# Reading a nanobody interface on a bacterial cupin domain

The surface this nanobody covers is a patch of strands and loops, with several exposed prolines among charged and polar side chains. It belongs to a bacterial (S)-ureidoglycine aminohydrolase cupin domain-containing protein.

Target sequence: MSYDPSIRVIKASEHDALPWERIPAPEGDPRPPEDEVVAFRSGDGRFSFGLWRRDAETGPMNLPYHEIAVIIEGEVEVTEEDGTVHRIGPGDVLITPKGSRATWRALSPVKKFWAVYKEA

Starting nanobody: EVQLLESGGGEVQPGGSLRLSCAASGFTLSSYDMSWYRQAPGKQREWVSVIWSDGGIYYAESVKGRFTISRDNAKNTLYLQMSSLRAEDTAVYYCAKIEPRRTPSLYLYWGQGTLVTVKP

Every complex here is a model, and every outcome is predicted from such models rather than measured. Numbering runs sequentially along each chain and follows no antibody scheme.

At the start, the binder's CDR2 lies against target Pro60 to Asn62, Glu81 and Arg101. CDR3 reaches toward target Arg31, Glu34 and Glu36, while framework residues cover target Pro30 and Thr58 to Pro60. Each variant is compared with its parent, the best design so far, and its substitutions are carried forward only if it scores above that parent.

## 1. What does Y58Q do in CDR2?

Y58Q scores far above the starting design and becomes the parent. Binder Tyr58 hydrogen-bonds to the backbone of target Glu81 and Arg101, and rests against both and Ala102. Glutamine bonds instead to the backbone of target Thr79 and lies against Glu81, Ala102 and Thr103.

Elsewhere, binder Trp52 reaches target Ala102, binder Ile98 meets target Pro60, and the backbone of binder Ile57 bonds to target Glu81. The slimmer side chain may let the surrounding surfaces settle together.

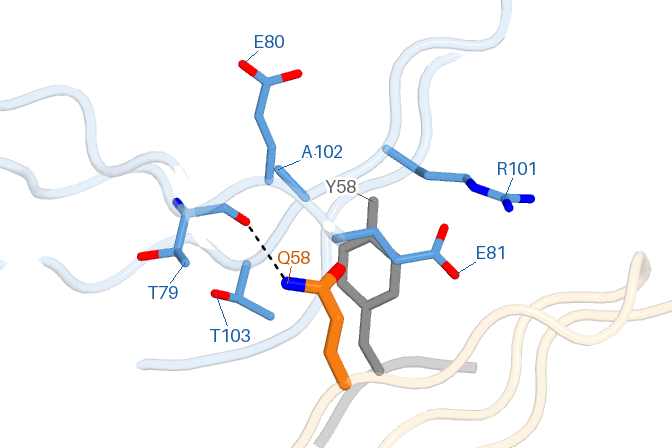
Y58Q, with the old side chain in gray, the new one in orange, and target Thr79 to Glu81 and Arg101 to Thr103 in blue. The close-ups each come from a single predicted structure, whose polar contacts are dashed; only those that persist from model to model count as bonds in the text.

## 2. How does S35F/P104H fare?

S35F/P104H underperforms the parent in silico by a wide margin. In the parent, Ser35 of CDR1 grazes target Pro60, and Pro104 of CDR3 sits against the target's Trp52. The variant cannot be placed reliably, so its contacts are unknown. Either larger side chain might crowd the interface, and losing proline might loosen CDR3.

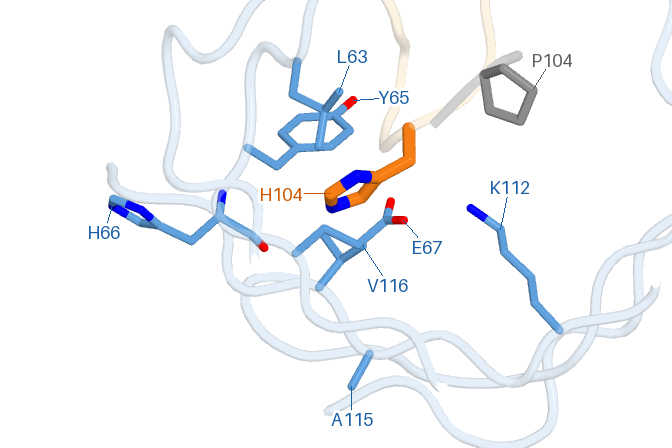
P104H near target Leu63, Tyr65, Glu67 and Lys112, with the variant laid onto the parent's pose.

## 3. What follows from W52Y/T103G?

The calculation strongly disfavors W52Y/T103G. Binder Trp52 spans target Pro60, Met61, Arg101 and Ala102, while binder Thr103 touches target Leu63 and hydrogen-bonds to Glu67. No dependable arrangement emerges for the variant. A smaller ring and a more flexible CDR3 are both plausible costs, but this pair cannot separate them.

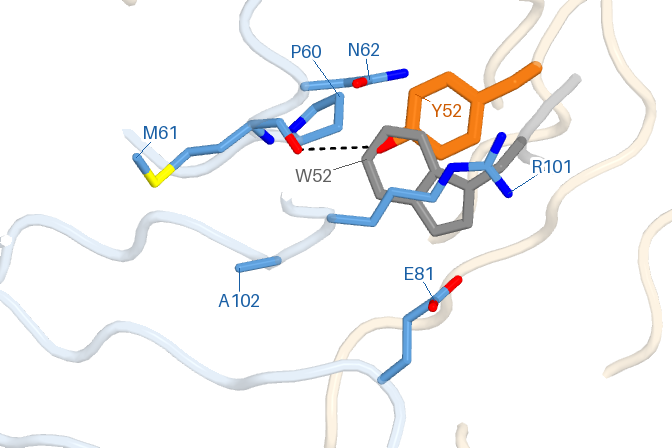
W52Y beside target Pro60 to Asn62, Glu81, Arg101 and Ala102.

## 4. Does P100T change the picture?

P100T scores about level with the parent and is not kept. Binder Pro100 rests on target Pro64; threonine preserves that contact and adds target Asn62. Binder Asp54 now lies against target Arg101 but also near the like-charged Glu81, and binder Trp110 leaves target Asp29. The proline ring appears dispensable at this point in CDR3.

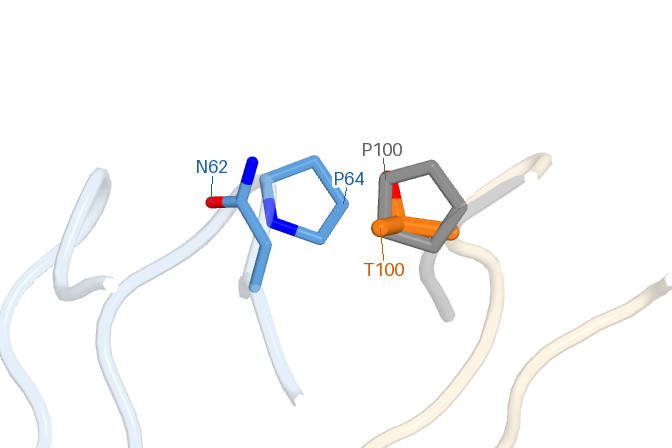
P100T next to target Asn62 and Pro64.

## 5. What happens with S35Y in CDR1?

S35Y scores far below the parent. The binder's small Ser35 only brushes target Pro60, and with tyrosine the model finds no convincing placement. Both variants with an aromatic ring here behave alike, suggesting that there is too little room for one.

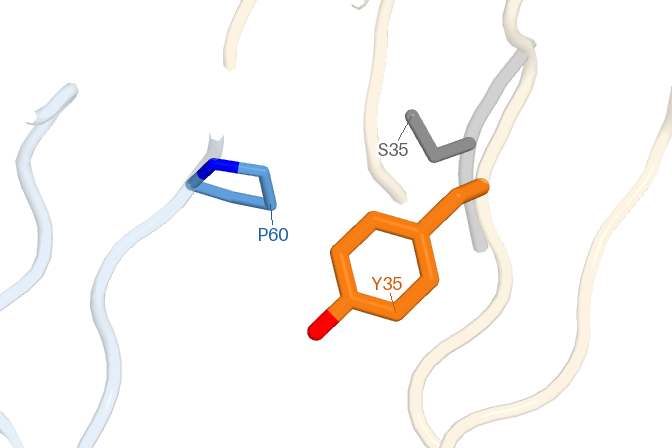
S35Y and target Pro60.

## 6. How does P100T/Y107R compare?

In silico, P100T/Y107R greatly underperforms the parent. Binder Thr100 again touches target Asn62 and Pro64. Binder Tyr107, also in CDR3, covers target Ala25 and Pro26, whereas arginine retains only Pro26. Binder Ile57 loses its backbone bond to target Glu81, and binder Trp110 parts from target Arg31.

Because P100T alone makes little difference, Y107R is the likelier cause. An aromatic face probably suits this nonpolar stretch better than a flexible, charged chain.

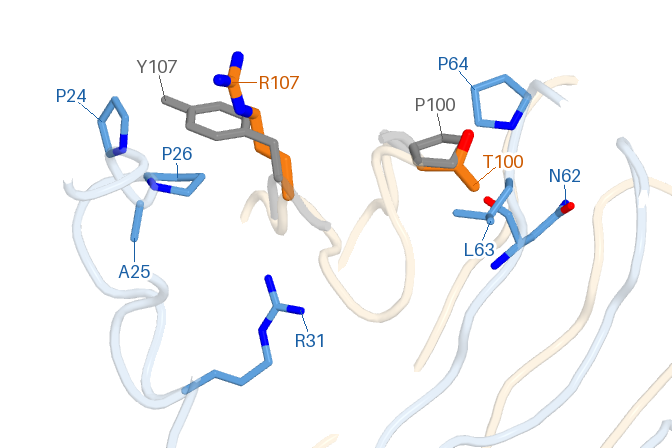
P100T/Y107R with target Pro24 to Pro26, Arg31 and Asn62 to Pro64.

## 7. Where does Q58S rank?

Q58S is heavily disfavored by the calculation. Binder Gln58 bonds to the backbone of target Thr79 and fits against Glu81, Ala102 and Thr103. Serine makes only glancing contact with target Glu81 and Thr103. It is still polar, but apparently too short to bridge the gap.

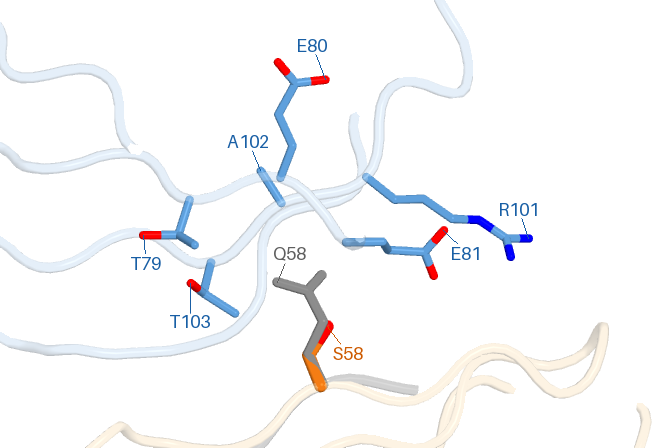
Q58S facing target Thr79 to Glu81 and Arg101 to Thr103.

## 8. What is the effect of D33L/R101Q?

D33L/R101Q scores far below the parent. In CDR1, Asp33 hydrogen-bonds to target Asn62, while leucine simply leans on target Pro60 and Asn62. In CDR3, the binder's Arg101 hardly engages the target, and its replacement forms a backbone-to-backbone bond with target Asn62.

Binder Trp52 also loses target Pro60 and Met61, and binder Leu106 loses target Pro60. The new bond seems a poor trade for these losses, though neither substitution can be singled out.

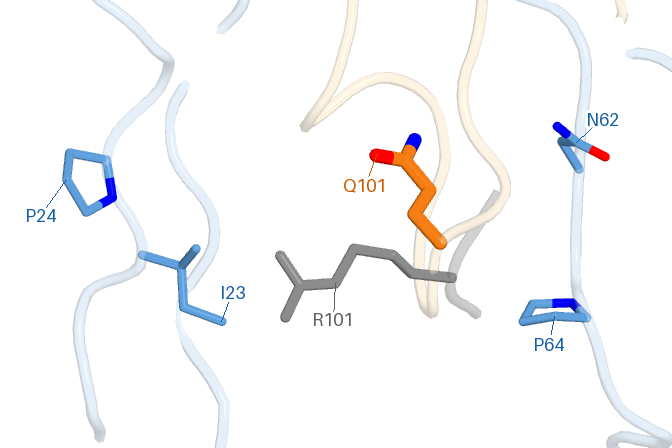
R101Q among target Ile23, Pro24, Asn62 and Pro64.

## 9. How does the complex respond to G56H/P100L?

G56H/P100L underperforms badly in silico. Histidine in CDR2 presses on target Glu81, which glycine scarcely reaches, and leucine in CDR3 touches target Asn62 as well as Pro64. The binder shifts: its Asp33 and Ile57 lose their bonds to target Asn62 and Glu81, and its Trp52 leaves target Met61. Binder Pro104 gains target Pro26, while binder Asp54 approaches the target's acidic Glu81. Added bulk at either position may displace the binder.

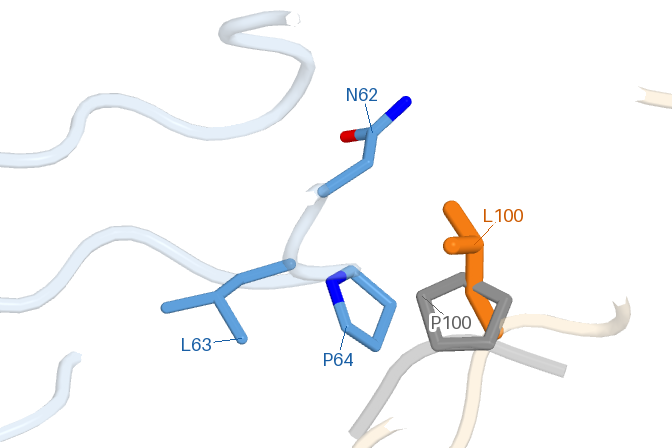
P100L alongside target Asn62, Leu63 and Pro64.

## 10. What does W52L do?

The calculation places W52L far below the parent. The binder's tryptophan covers target Pro60, Met61, Arg101 and Ala102, but the leucine variant yields no trustworthy pose. Hydrophobicity alone seems insufficient here; the broad, flat indole probably matters.

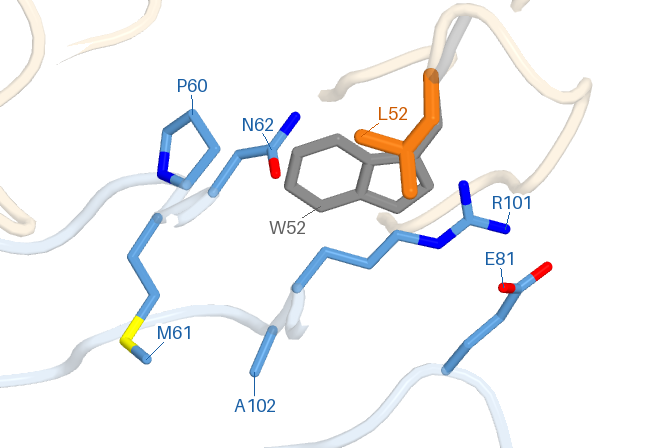
W52L laid onto the parent's pose, near target Pro60 to Asn62, Glu81, Arg101 and Ala102.

## 11. Does D54E make a difference?

D54E roughly ties with the parent, which stays in place. Both acids form a salt bridge from CDR2 to target Arg101. The longer glutamate also lies along that arginine, but comes near the negative charge of target Glu81.

Binder Asp33 and Ser53 gain polar contacts with target Arg101, while binder Ile57 loses its bond to target Glu81 and binder Gln58 leaves target Ala102. Gains and losses may cancel.

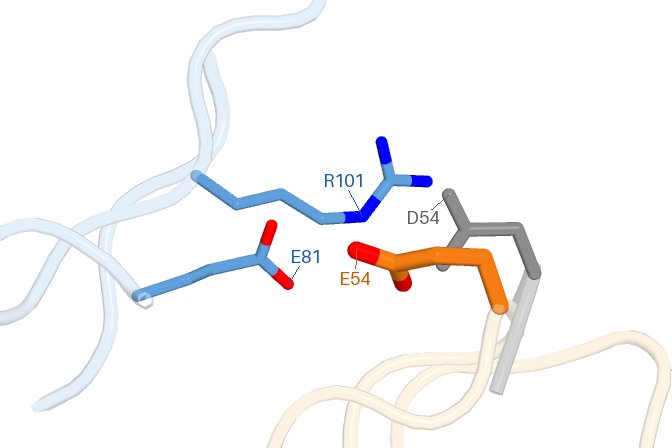
D54E with target Glu81 and Arg101.

## 12. How does I57T/L108Y fare?

I57T/L108Y outperforms the parent in silico, and both substitutions join Y58Q. In CDR2, Ile57 has a backbone bond to target Glu81, which threonine merely skims. In CDR3, tyrosine lies against target Arg31, as leucine does. Binder Leu106 loses its packing with target Pro60, and binder Trp110 with target Asp29.

An aromatic ring can pair well with arginine's charged group, but the contacts do not clearly explain the gain, and neither substitution is tested alone.

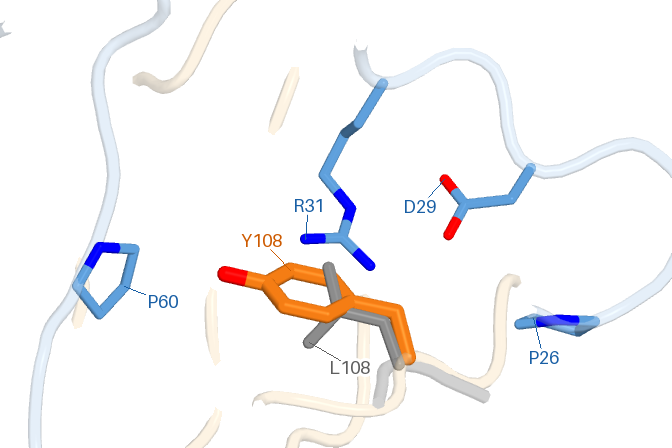
L108Y amid target Pro26, Asp29, Arg31 and Pro60.

## 13. What happens with L106G in CDR3?

L106G is favored by the calculation and gives the next parent. Binder Leu106 has by now only faint contact with target Arg31, Glu34 and Pro60 to Asn62. Glycine forms a backbone hydrogen bond to target Arg31, and binder Thr103 gains a bond to target Glu34. Leucine makes the same backbone bond in the starting design, so glycine may simply help the loop recover it in this setting.

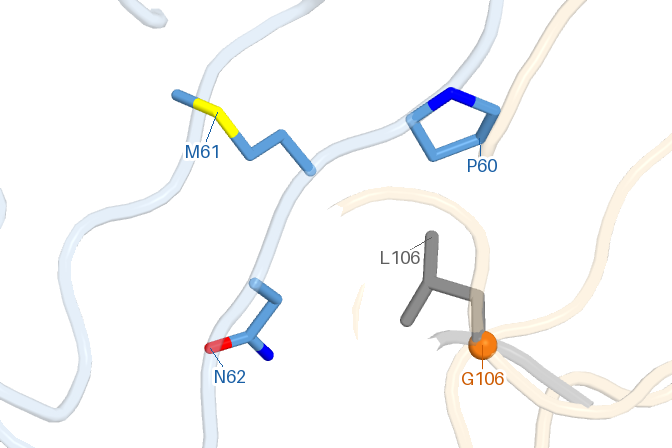
L106G opposite target Pro60, Met61 and Asn62.

## 14. Where does W52S rank?

W52S scores far below the parent. Binder Trp52 now spreads over target Pro60 to Asn62, Glu81, Arg101 and Ala102. Serine replaces that coverage with hydrogen bonds to target Asn62 and Arg101. Binder Gln58 switches its bonding from target Thr79 to Asn62 and Ala102, and binder Asp33 loses its bond to target Asn62. New polar contacts apparently cannot make up for the missing ring.

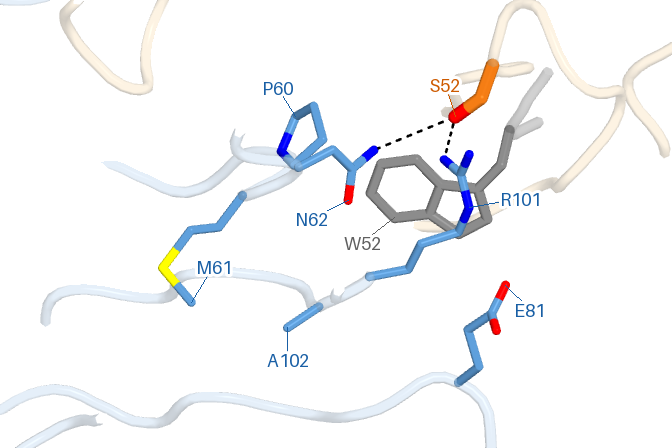
W52S surrounded by target Pro60 to Asn62, Glu81, Arg101 and Ala102.

## 15. What follows from V50Y/R102L?

V50Y/R102L is strongly disfavored by the calculation. In CDR2, tyrosine keeps valine's contact with target Pro60 and adds a hydrogen bond to Asn62. However, binder Trp52 loses target Pro60 and Met61, and binder Trp47 loses target Thr58.

In CDR3, Arg102 forms a salt bridge with target Glu36 and a backbone bond to Tyr65, while leucine hardly meets the target. Crowding near target Pro60, the lost CDR3 contacts, or both could be responsible.

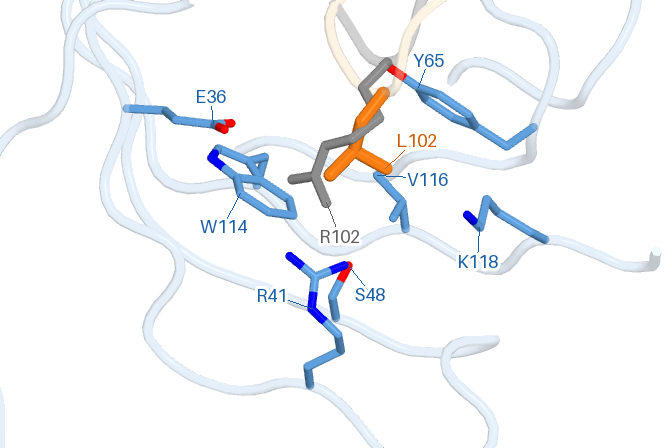
R102L near target Glu36, Arg41, Tyr65, Val116 and Lys118.

## 16. How does D33Q compare?

D33Q underperforms the parent in silico. The hydrogen bond from binder Asp33 to target Asn62 gives way to marginal contact with Pro60 to Asn62. Binder Thr57 gains a backbone bond to target Glu81, but binder Ile98 leaves target Pro60 and binder Gly106 loses its bond to target Arg31. The short carboxylate seems better placed than the longer amide.

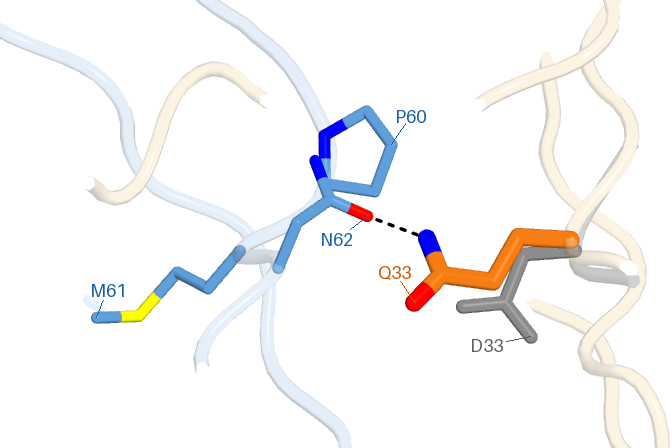
D33Q beside target Pro60, Met61 and Asn62.

## 17. What is the effect of I98W?

By a large margin, I98W scores below the parent. Ile98 in CDR3 sits against target Pro60, whereas tryptophan meets Asn62 instead. Binder Gly106 and Trp110 lose their contacts with target Arg31, and binder Tyr107 leaves target Ala25. The large ring probably pushes the loop out of position.

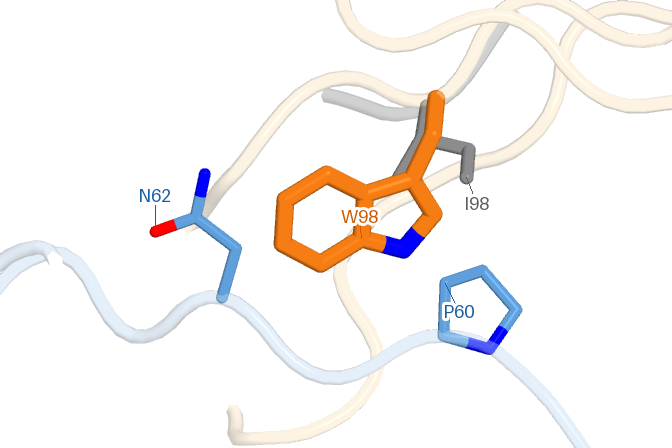
I98W with target Pro60 and Asn62.

## 18. What does R102D/T103M do in CDR3?

The calculation rates R102D/T103M about equal to the parent, so neither substitution is kept. Binder Arg102 pairs with target Glu36 and contacts Tyr65, but sits near the positive Arg41; aspartate pairs with target Lys118 instead. Binder Met103 keeps threonine's contact with target Ile23 but lacks its bonds to Glu34 and Tyr65. This region offers partners of both charges, which may explain why a reversal is tolerated in this pair.

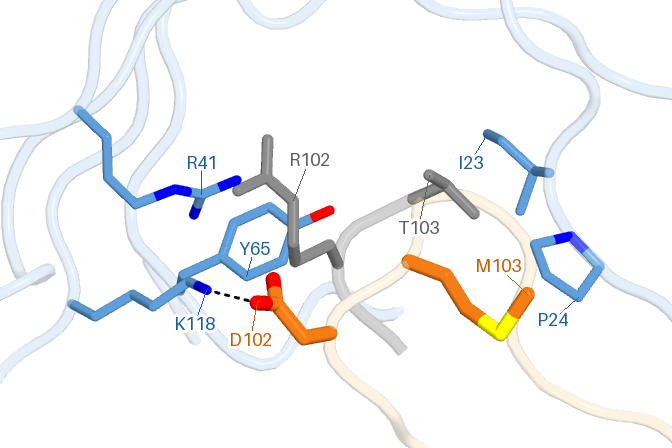
R102D/T103M, with the parent laid onto the new pose, near target Ile23, Pro24, Arg41, Tyr65 and Lys118.

## 19. How does I98V fare?

I98V scores below the parent. Binder Ile98 reaches target Pro60, but valine, one carbon smaller, holds no consistent contact. Binder Thr103 also loses its bond to target Glu34. Together with I98W, this suggests a narrow size preference.

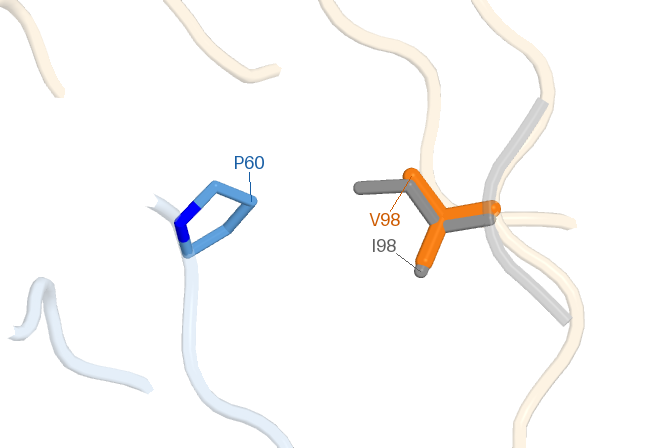
I98V and target Pro60.

## What the predictions favor on this target

The best design carries I57T/Y58Q/L106G/L108Y. It scores far above the start, and its interface is modeled with confidence.

Its sequence: EVQLLESGGGEVQPGGSLRLSCAASGFTLSSYDMSWYRQAPGKQREWVSVIWSDGGTQYAESVKGRFTISRDNAKNTLYLQMSSLRAEDTAVYYCAKIEPRRTPSGYYYWGQGTLVTVKP

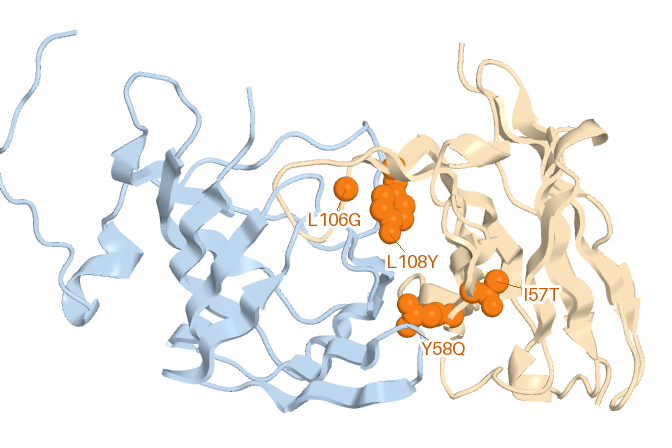
The final complex, with the target in pale blue, the binder in pale orange and the side chains that differ from the start as orange spheres.

The predictions favor closely fitted nonpolar side chains around target Pro60, supplied by binder Trp47, Val50, Trp52 and Ile98. Every variant lacking the binder's Trp52 ranks far lower, and isoleucine is preferred at binder position 98 over both a larger and a smaller residue. Beside this core, polar groups need suitable reach: binder Asp33 for target Asn62, and binder Gln58 for the backbone of target Thr79. Either acid at binder position 54 serves target Arg101.

Along the target loop from Ala25 to Arg31, the favored design places binder Tyr107, Tyr108 and Trp110, with Gly106 bonding through its backbone. The evidence for binder Tyr108 is shared with Thr57. Other CDR3 positions are more forgiving, accepting P100T or R102D/T103M with little change.

For predicted binding, avoid aromatic bulk at binder positions 35 and 98, shortened side chains at 52, 58 and 98, and probably arginine at 107. Above all, the calculations disfavor variants that gain a hydrogen bond while giving up the tryptophan's broad cover of target Pro60 and Met61.